A binder at this site on a SnoaL-like domain-containing protein from Flavobacteriaceae faces two kinds of chemistry. Aromatic and aliphatic side chains on the target's strands and helices offer a surface to bury, while a neighbouring loop carries charged groups that need water or a polar partner. The binder here is a nanobody (VHH). All structures and binding effects are predictions from computer-built interfaces, not measurements.

Target sequence: MNKTVKDIVRSFYKTDLIHNTEAFSEYLHPEIELYWNSSFGFNKKDFNDIKAMFHEMALSFETLRCEISHLIAEGDTVTVRHTYFVQTIEAPDKEEPIAHFITIWELKNDKLYKGYQISQQGDNAPESIMSFISK

Starting nanobody: QVQLVESGGGLVQPGGSLRLSCAASGFTLSDKYASWVRQAPGEGFEWVSSISSYGTTDDGDSAKGRFTTSRDDAKNTLYLQMSNLQPEDTGVYYCATRETIEYFGLKYSWGQGTQVTVSS

Here is the predicted structure of the unmutated complex.
């Protein structure tokens, strides 16, 4: 039962994070730190901050789906290029990209321990979407 | 104090037309992604149409060819021009705006809704 670090990261992003409160202790190290940069600036998120963020997303979105374009590992470090798609409460039959990400995870004891993330806010331009989800 | 107020609903015969208005106060409407959403009794929300801050419209399947969404920036008002209305268009029509806040949360403002009834 040896999961690779890539398997762990893939499993985390395939989990329904806005509806499954048990996922966070399964995948996140209790001392996790996520260093996140976006057009909103820099923010550091700990375990409870990450949990609260997905709870807040659950108030806005009916679904959250991750599309992974690239997943690359070296040792206990994993780089993932991914896009979150959502269905918003006012448009439940329409998926749209909320954000595109590149994240570097360092794992400790088979859990996500340090994250270094950059993101770009999604838009509905088809060429943009296809560029981000292409493998 | 943010407020959206819809008006222009009413009773119409099949094939008729209505123009809905959504007056915004407490913020600049053109800064937001704005939508018309409807709800028939006992059903969930159905997306009707949206207009981006850049003025680009996007229409749901039920609206294509019949409804036109527009915005008057001087009046801070969103409009939905509906034509060839059918009984299936009956419902409460809501105006909604959203903006992305930190880390991909959405902040919504909703109006109270205006009733549209299409019956013979």

Numbering runs sequentially along each chain, without an antibody scheme. Every mutation is in the binder, and each step is compared with the working design, the best so far, which is initially the starting nanobody.

## Step 1: Three CDR3 positions

The Arg98Met + Ile101Leu + Tyr103Val variant is predicted to bind far less avidly than the working design, and is dropped. Binder Arg98 ordinarily forms salt bridges with target Glu90 and Glu96, which methionine cannot do. Binder Tyr103 lies against target Trp36, Asn43, Lys45 and Met53 and hydrogen-bonds to Asn43, whereas Ile101 only grazes target Phe40. The variant has no reliable pose, so lost charge pairing is a plausible cause but unproven.

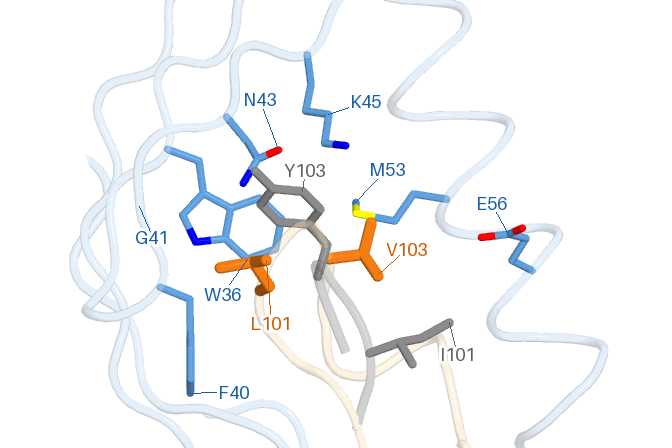
Tyr103Val and Ile101Leu near target Trp36, Phe40 and Asn43, with old side chains gray, new ones orange and target residues blue. The close-ups each come from a single predicted structure, whose polar contacts are dashed; the text counts only contacts that most of the models share.

## Step 2: Positions 101 and 104

Incorporating Ile101Phe + Phe104Met is expected to reduce affinity, and neither mutation is kept. In CDR3, binder Phe104 rests on a nonpolar patch of target Trp36, Ile98, Ala99 and Phe101. Methionine replaces that ring with a flexible chain, while position 101 gains bulk. Where either would settle is uncertain.

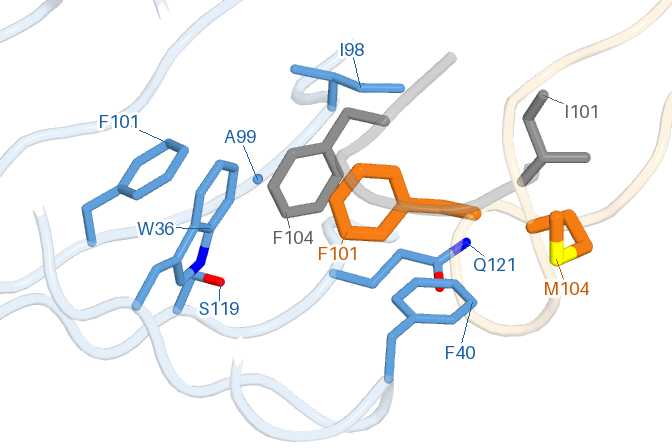
Phe104Met and Ile101Phe, overlaid on the earlier pose, near target Trp36, Phe40 and Ile98.

## Step 3: An arginine and two tyrosines

Under Arg98Lys + Tyr103Phe + Tyr108Arg, modelled binding is much worse, and the working design stands. Lysine retains the charge but not arginine's broad hydrogen-bonding head. Phenylalanine lacks the hydroxyl of Tyr103, and CDR3 Tyr108 normally contacts target Ile89 and hydrogen-bonds to Glu90. No dependable pose shows which change matters.

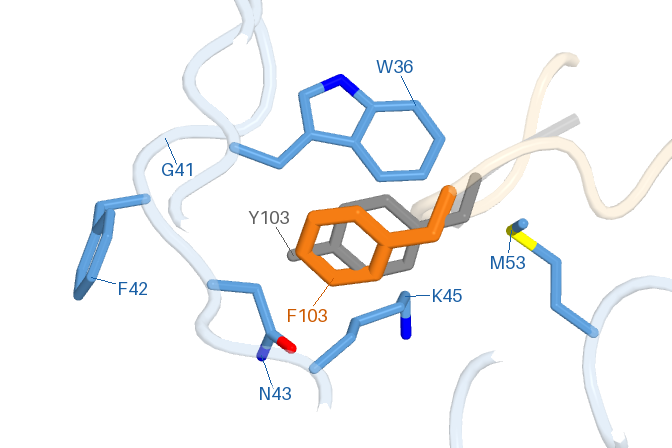
Tyr103Phe beside target Trp36, Asn43, Lys45 and Met53.

## Step 4: One mutation in each CDR

Swapping in Lys32Arg + Ser53Glu + Phe104Leu is predicted to leave a weaker binder, which is set aside. Binder Lys32 in CDR1 and Ser53 in CDR2 have no persistent target contact to lose. Leucine keeps position 104 nonpolar, but its placement is unresolved and its effect cannot be separated from the other two.

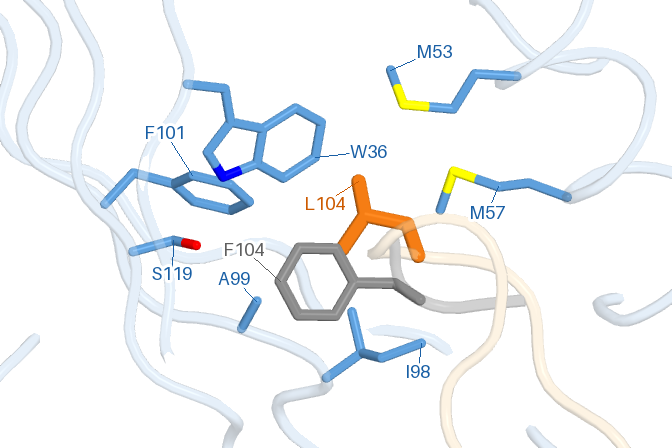
Phe104Leu among target Trp36, Met53, Met57, Ile98 and Phe101.

## Step 5: Positions 102 and 104

Where Glu102Ser + Phe104Pro is introduced, computed affinity slips, so the pair is discarded. Binder Glu102 only brushes target Phe40. Proline removes the ring that covers target Trp36 and Ile98 and restricts the backbone, which may distort CDR3, though no trustworthy pose confirms this.

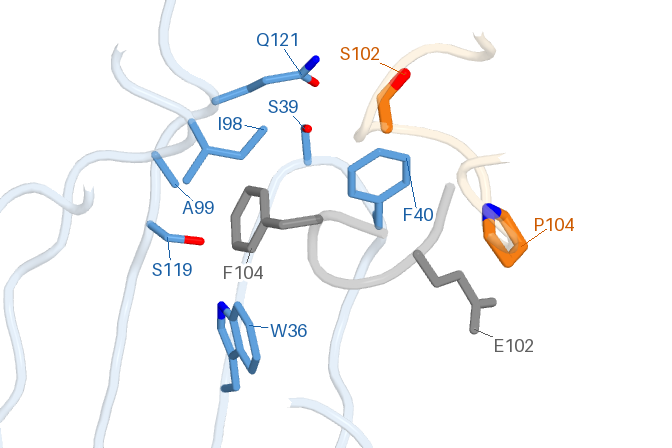
Phe104Pro and Glu102Ser, overlaid on the earlier pose, near target Trp36, Phe40 and Ile98.

## Step 6: The middle of CDR3

The Tyr103Phe + Phe104Tyr + Leu106Lys variant is predicted to bind much less avidly and goes no further. Binder Leu106 sits against target Ser60, Phe61 and Thr88. Lysine there, and a hydroxyl at 104, would bring polar groups onto largely uncharged surfaces, where shedding water is costly. That is an inference, since the variant's contacts are undetermined.

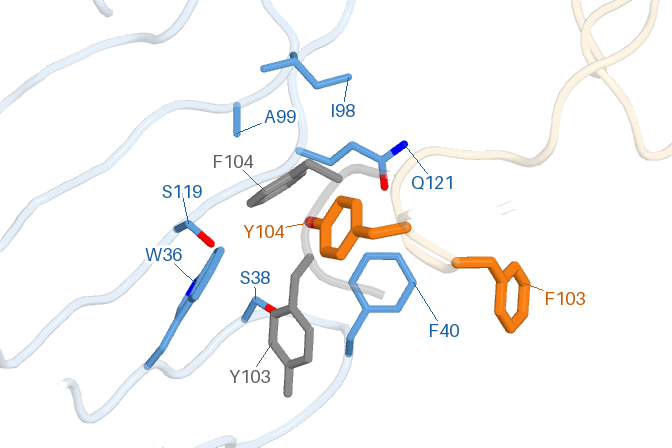
Phe104Tyr and Tyr103Phe, overlaid on the earlier pose, near target Trp36, Phe40 and Gln121.

## Step 7: Facing the charged loop

Incorporating Asp58Gln + Arg98Thr + Tyr108His is expected to reduce affinity sharply, and the set is rejected. Glutamine neutralizes CDR2 Asp58, the salt-bridge partner of target Lys94. Threonine removes the charge facing target Glu90 and Glu96, and histidine shortens the reach toward Glu90. No convincing pose emerges, but the loop probably loses several supports together.

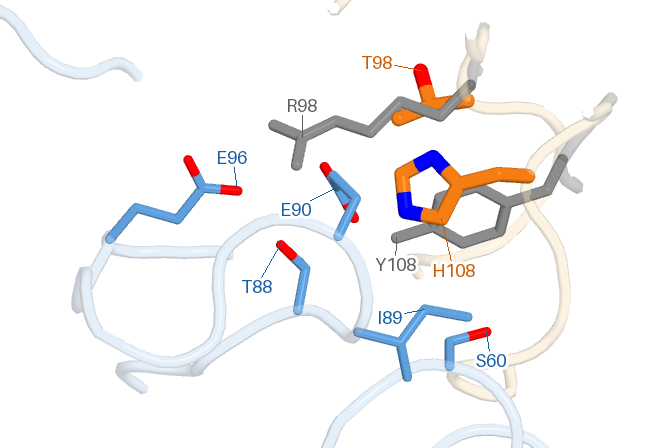
Tyr108His and Arg98Thr, overlaid on the earlier pose, beside target Ile89, Glu90 and Glu96.

## Step 8: Two conservative exchanges

Under Arg98Lys + Phe104Tyr, predicted binding is worse, and the working design is unchanged. Lysine may bridge target Glu90 and Glu96 less well than arginine, or the added hydroxyl may suit the patch around target Trp36 poorly. Without a settled pose, both readings remain open.

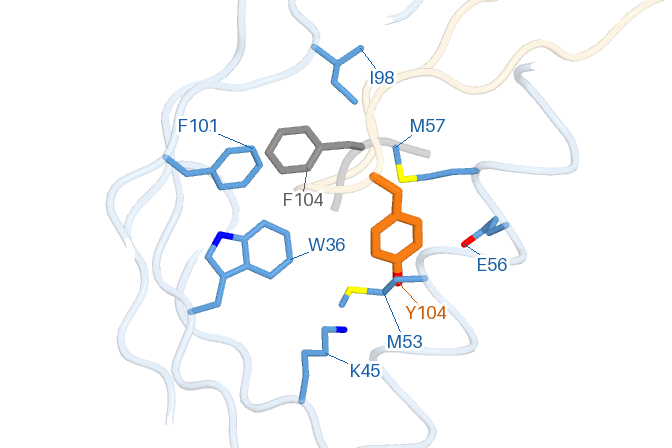
Phe104Tyr near target Trp36, Met53, Met57 and Phe101.

## Step 9: Histidine and leucine

Swapping in Ile101His + Phe104Leu is expected to give a weaker binder, and is not carried forward. Histidine puts a polar ring at the edge of target Phe40, while leucine offers the target's nonpolar patch a smaller side chain. The pose is again uncertain, so neither can be singled out.

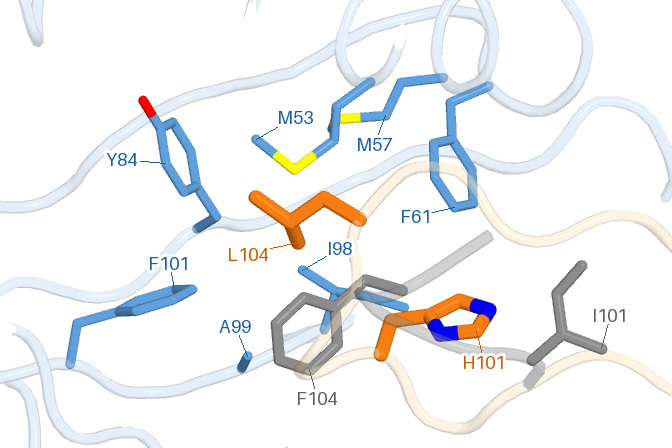
Phe104Leu and Ile101His, with target Met53, Met57, Tyr84 and Ile98.

## Step 10: Positions 104 and 108

Where Phe104Met + Tyr108Ser is introduced, modelled affinity falls, and the starting sequence remains the working design. Serine is probably too short to replace tyrosine against target Ile89 and Glu90, and methionine alters the packing on target Trp36. The new contacts cannot be assigned reliably.

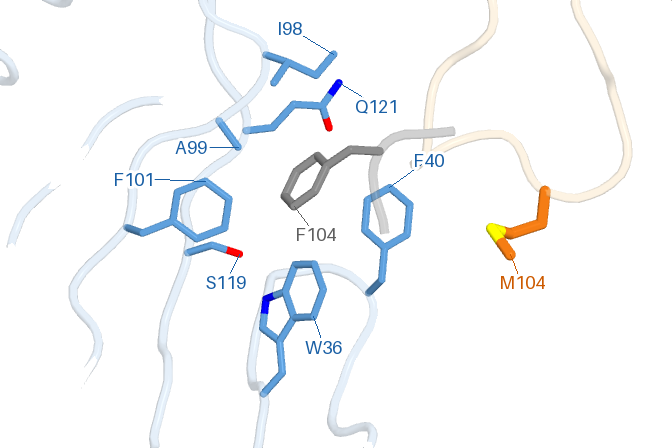
Phe104Met, overlaid on the earlier pose, near target Trp36, Ile98 and Phe101.

## Step 11: Positions 100, 103 and 104

The Thr100Gln + Tyr103Ile + Phe104Leu variant is predicted to bind far more avidly, and becomes the working design. Binder Thr100 touched target Phe40 and hydrogen-bonded to Gln121. The longer Gln100 gives up Phe40, keeps the Gln121 bond and adds one to the backbone of target Ile98.

Binder Ile103 leaves target Asn43, Lys45 and Met53, stays on Trp36 and takes up Ser38, Phe40, Phe101 and Gln121. Binder Leu104 retains target Trp36, Ile98 and Phe101, trading Ala99 for Met53, Met57 and Tyr84. The branched aliphatic pair seems to fit this surface better than the rings did. Since Leu104 also appears in steps 4 and 9, both predicted losses, the credit belongs to the combination.

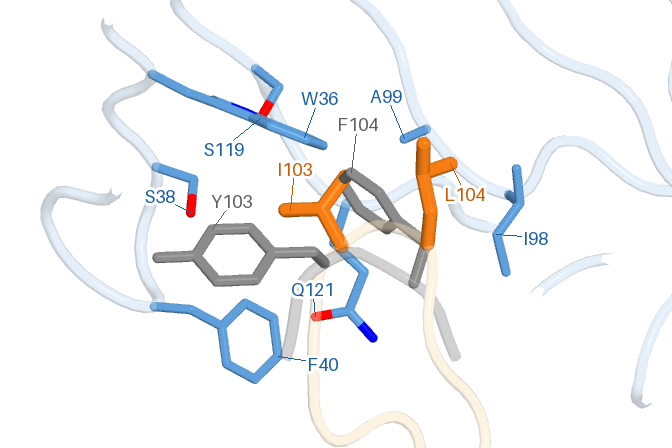
Phe104Leu and Tyr103Ile beside target Trp36, Phe40, Ile98 and Gln121.

## Step 12: Three aliphatic replacements

Incorporating Arg98Leu + Ile101Leu + Leu104Val is expected to cut affinity severely, so the step 11 design stays. Binder Arg98 now hydrogen-bonds to target Thr88 as well as pairing with Glu90 and Glu96, and leucine can do neither. Valine may be too short to reach target Met53, Met57 and Tyr84. No credible pose tests these explanations.

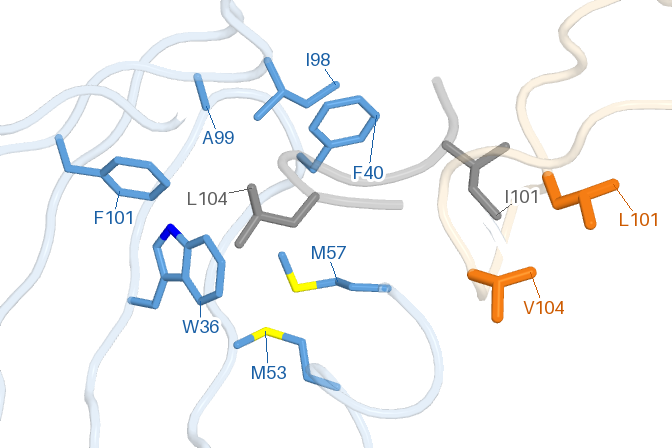
Leu104Val and Ile101Leu, overlaid on the earlier pose, near target Trp36, Phe40, Met53 and Met57.

## Step 13: Positions 32 and 100

Under Lys32Arg + Gln100Phe, computed binding is much worse, and both are dropped. Binder position 32 remains without a lasting contact. Phe100 lies against target Phe40, Ile98 and Gln121 but forfeits glutamine's hydrogen bonds.

Binder Tyr33, Tyr54 and Thr56 gain contact with target Asn124, Asp123 and Pro126, respectively. However, binder Tyr33 and Arg98 lose hydrogen bonds to target Lys94 and Thr88, and binder Leu104 leaves target Tyr84. The added packing apparently does not repay these losses.

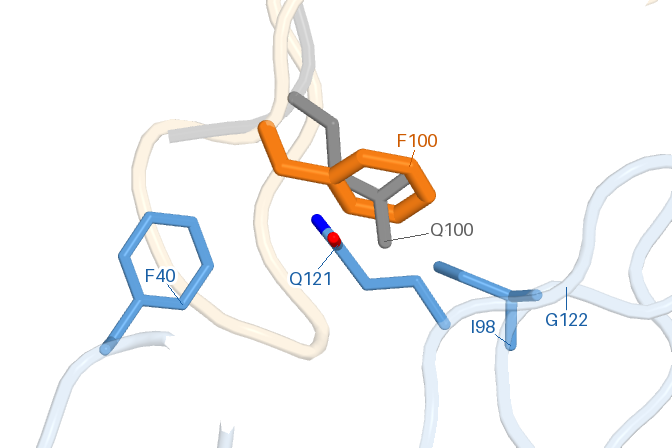
Gln100Phe beside target Phe40, Ile98 and Gln121.

## Step 14: The margin of the interface

Swapping in Ser52Asn + Ile101Val is predicted to make a stronger binder, and both join the working design. Neither serine nor asparagine at CDR2 position 52 holds a steady contact, and valine grazes target Phe40 just as isoleucine did. The contacts do not explain the gain.

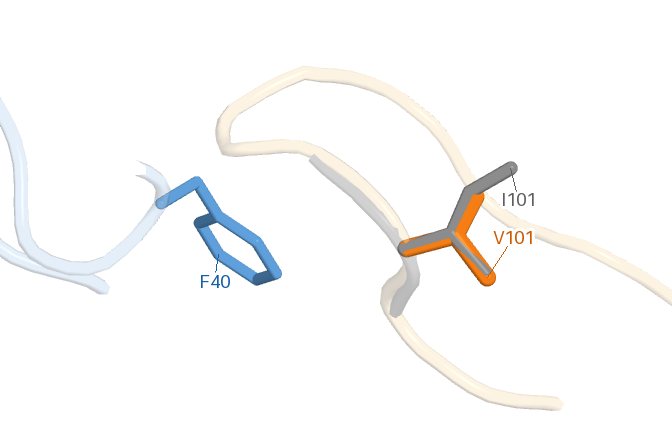
Ile101Val next to target Phe40.

## Step 15: Two isoleucines

Where Thr57Ile + Gly105Ile is introduced, predicted affinity climbs, and both are carried forward. CDR2 position 57 has no stable contact before or after. In CDR3, Ile105 lies against target Glu56, where glycine made no lasting contact. Neighbouring binder Leu106 gains packing and a backbone hydrogen bond with target Ser60. Replacing a flexible glycine may steady the loop against this helix, although the two mutations are not tested apart.

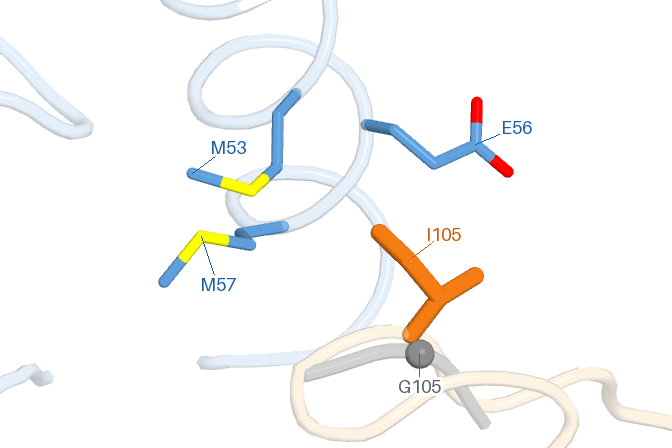
Gly105Ile beside target Met53, Glu56 and Met57.

## Step 16: Positions 35 and 101

The Ser35Arg + Val101Ile variant is predicted to bind far less avidly, and is not kept. Ser35 in CDR1 scarcely reaches target Glu90. Arg35 forms salt bridges with target Glu90 and Glu96 and a hydrogen bond to Thr88, all partners already served by binder Arg98.

Arg98 loses its Thr88 bond, and binder Leu106 loses its backbone bond to target Ser60, which binder Tyr108 also leaves. The second arginine may crowd the first and shift CDR3. Restoring Ile101 could contribute too, though it still only brushes target Phe40.

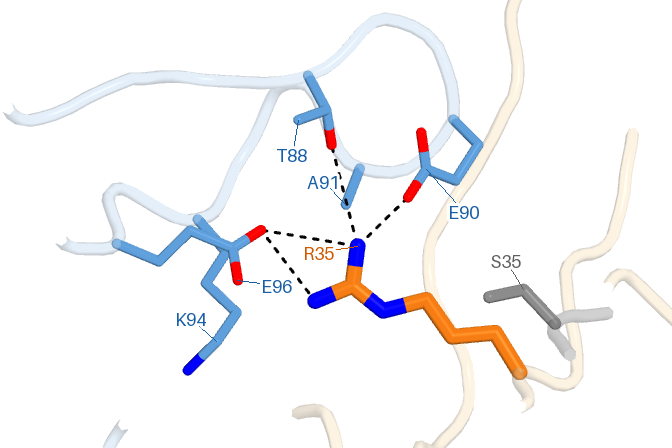
Ser35Arg beside target Thr88, Glu90 and Glu96.

## The resulting design

The best design is that of step 15, carrying Ser52Asn + Thr57Ile + Thr100Gln + Ile101Val + Tyr103Ile + Phe104Leu + Gly105Ile. It is predicted to bind far better than the starting nanobody, with a confidently modelled interface.

Final sequence: QVQLVESGGGLVQPGGSLRLSCAASGFTLSDKYASWVRQAPGEGFEWVSSINSYGTIDDGDSAKGRFTTSRDDAKNTLYLQMSNLQPEDTGVYYCATREQVEILILKYSWGQGTQVTVSS

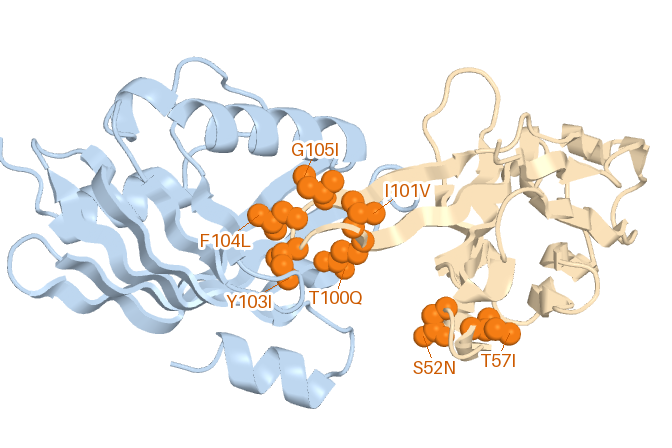
The final complex, with the target pale blue, the binder pale orange and side chains that differ from the start as orange spheres.

## What this target wants

The predictions favor branched aliphatic side chains in the middle of CDR3. Binder Ile103 and Leu104 cover the surface around target Trp36 and Phe101, while Ile105 and Leu106 meet the helix at target Glu56 and Ser60. Beside them, binder position 100 appears to need a polar side chain, with glutamine reaching both target Gln121 and the Ile98 backbone.

At the charged loop, they favor keeping binder Arg98 opposite target Glu90 and Glu96, Asp58 opposite target Lys94, and Tyr108 bonded to target Glu90. Framework Val37, Trp47 and Trp110 pack against the same loop. Valine at binder position 101 accompanies a predicted gain, though no contact accounts for it.

The changes to avoid, each seen only alongside other mutations, are replacing Arg98, even with lysine, putting an aromatic ring at 100, shortening Leu104, charging position 106 and adding a competing arginine at 35. New contacts appear to help when they leave the existing polar network in place.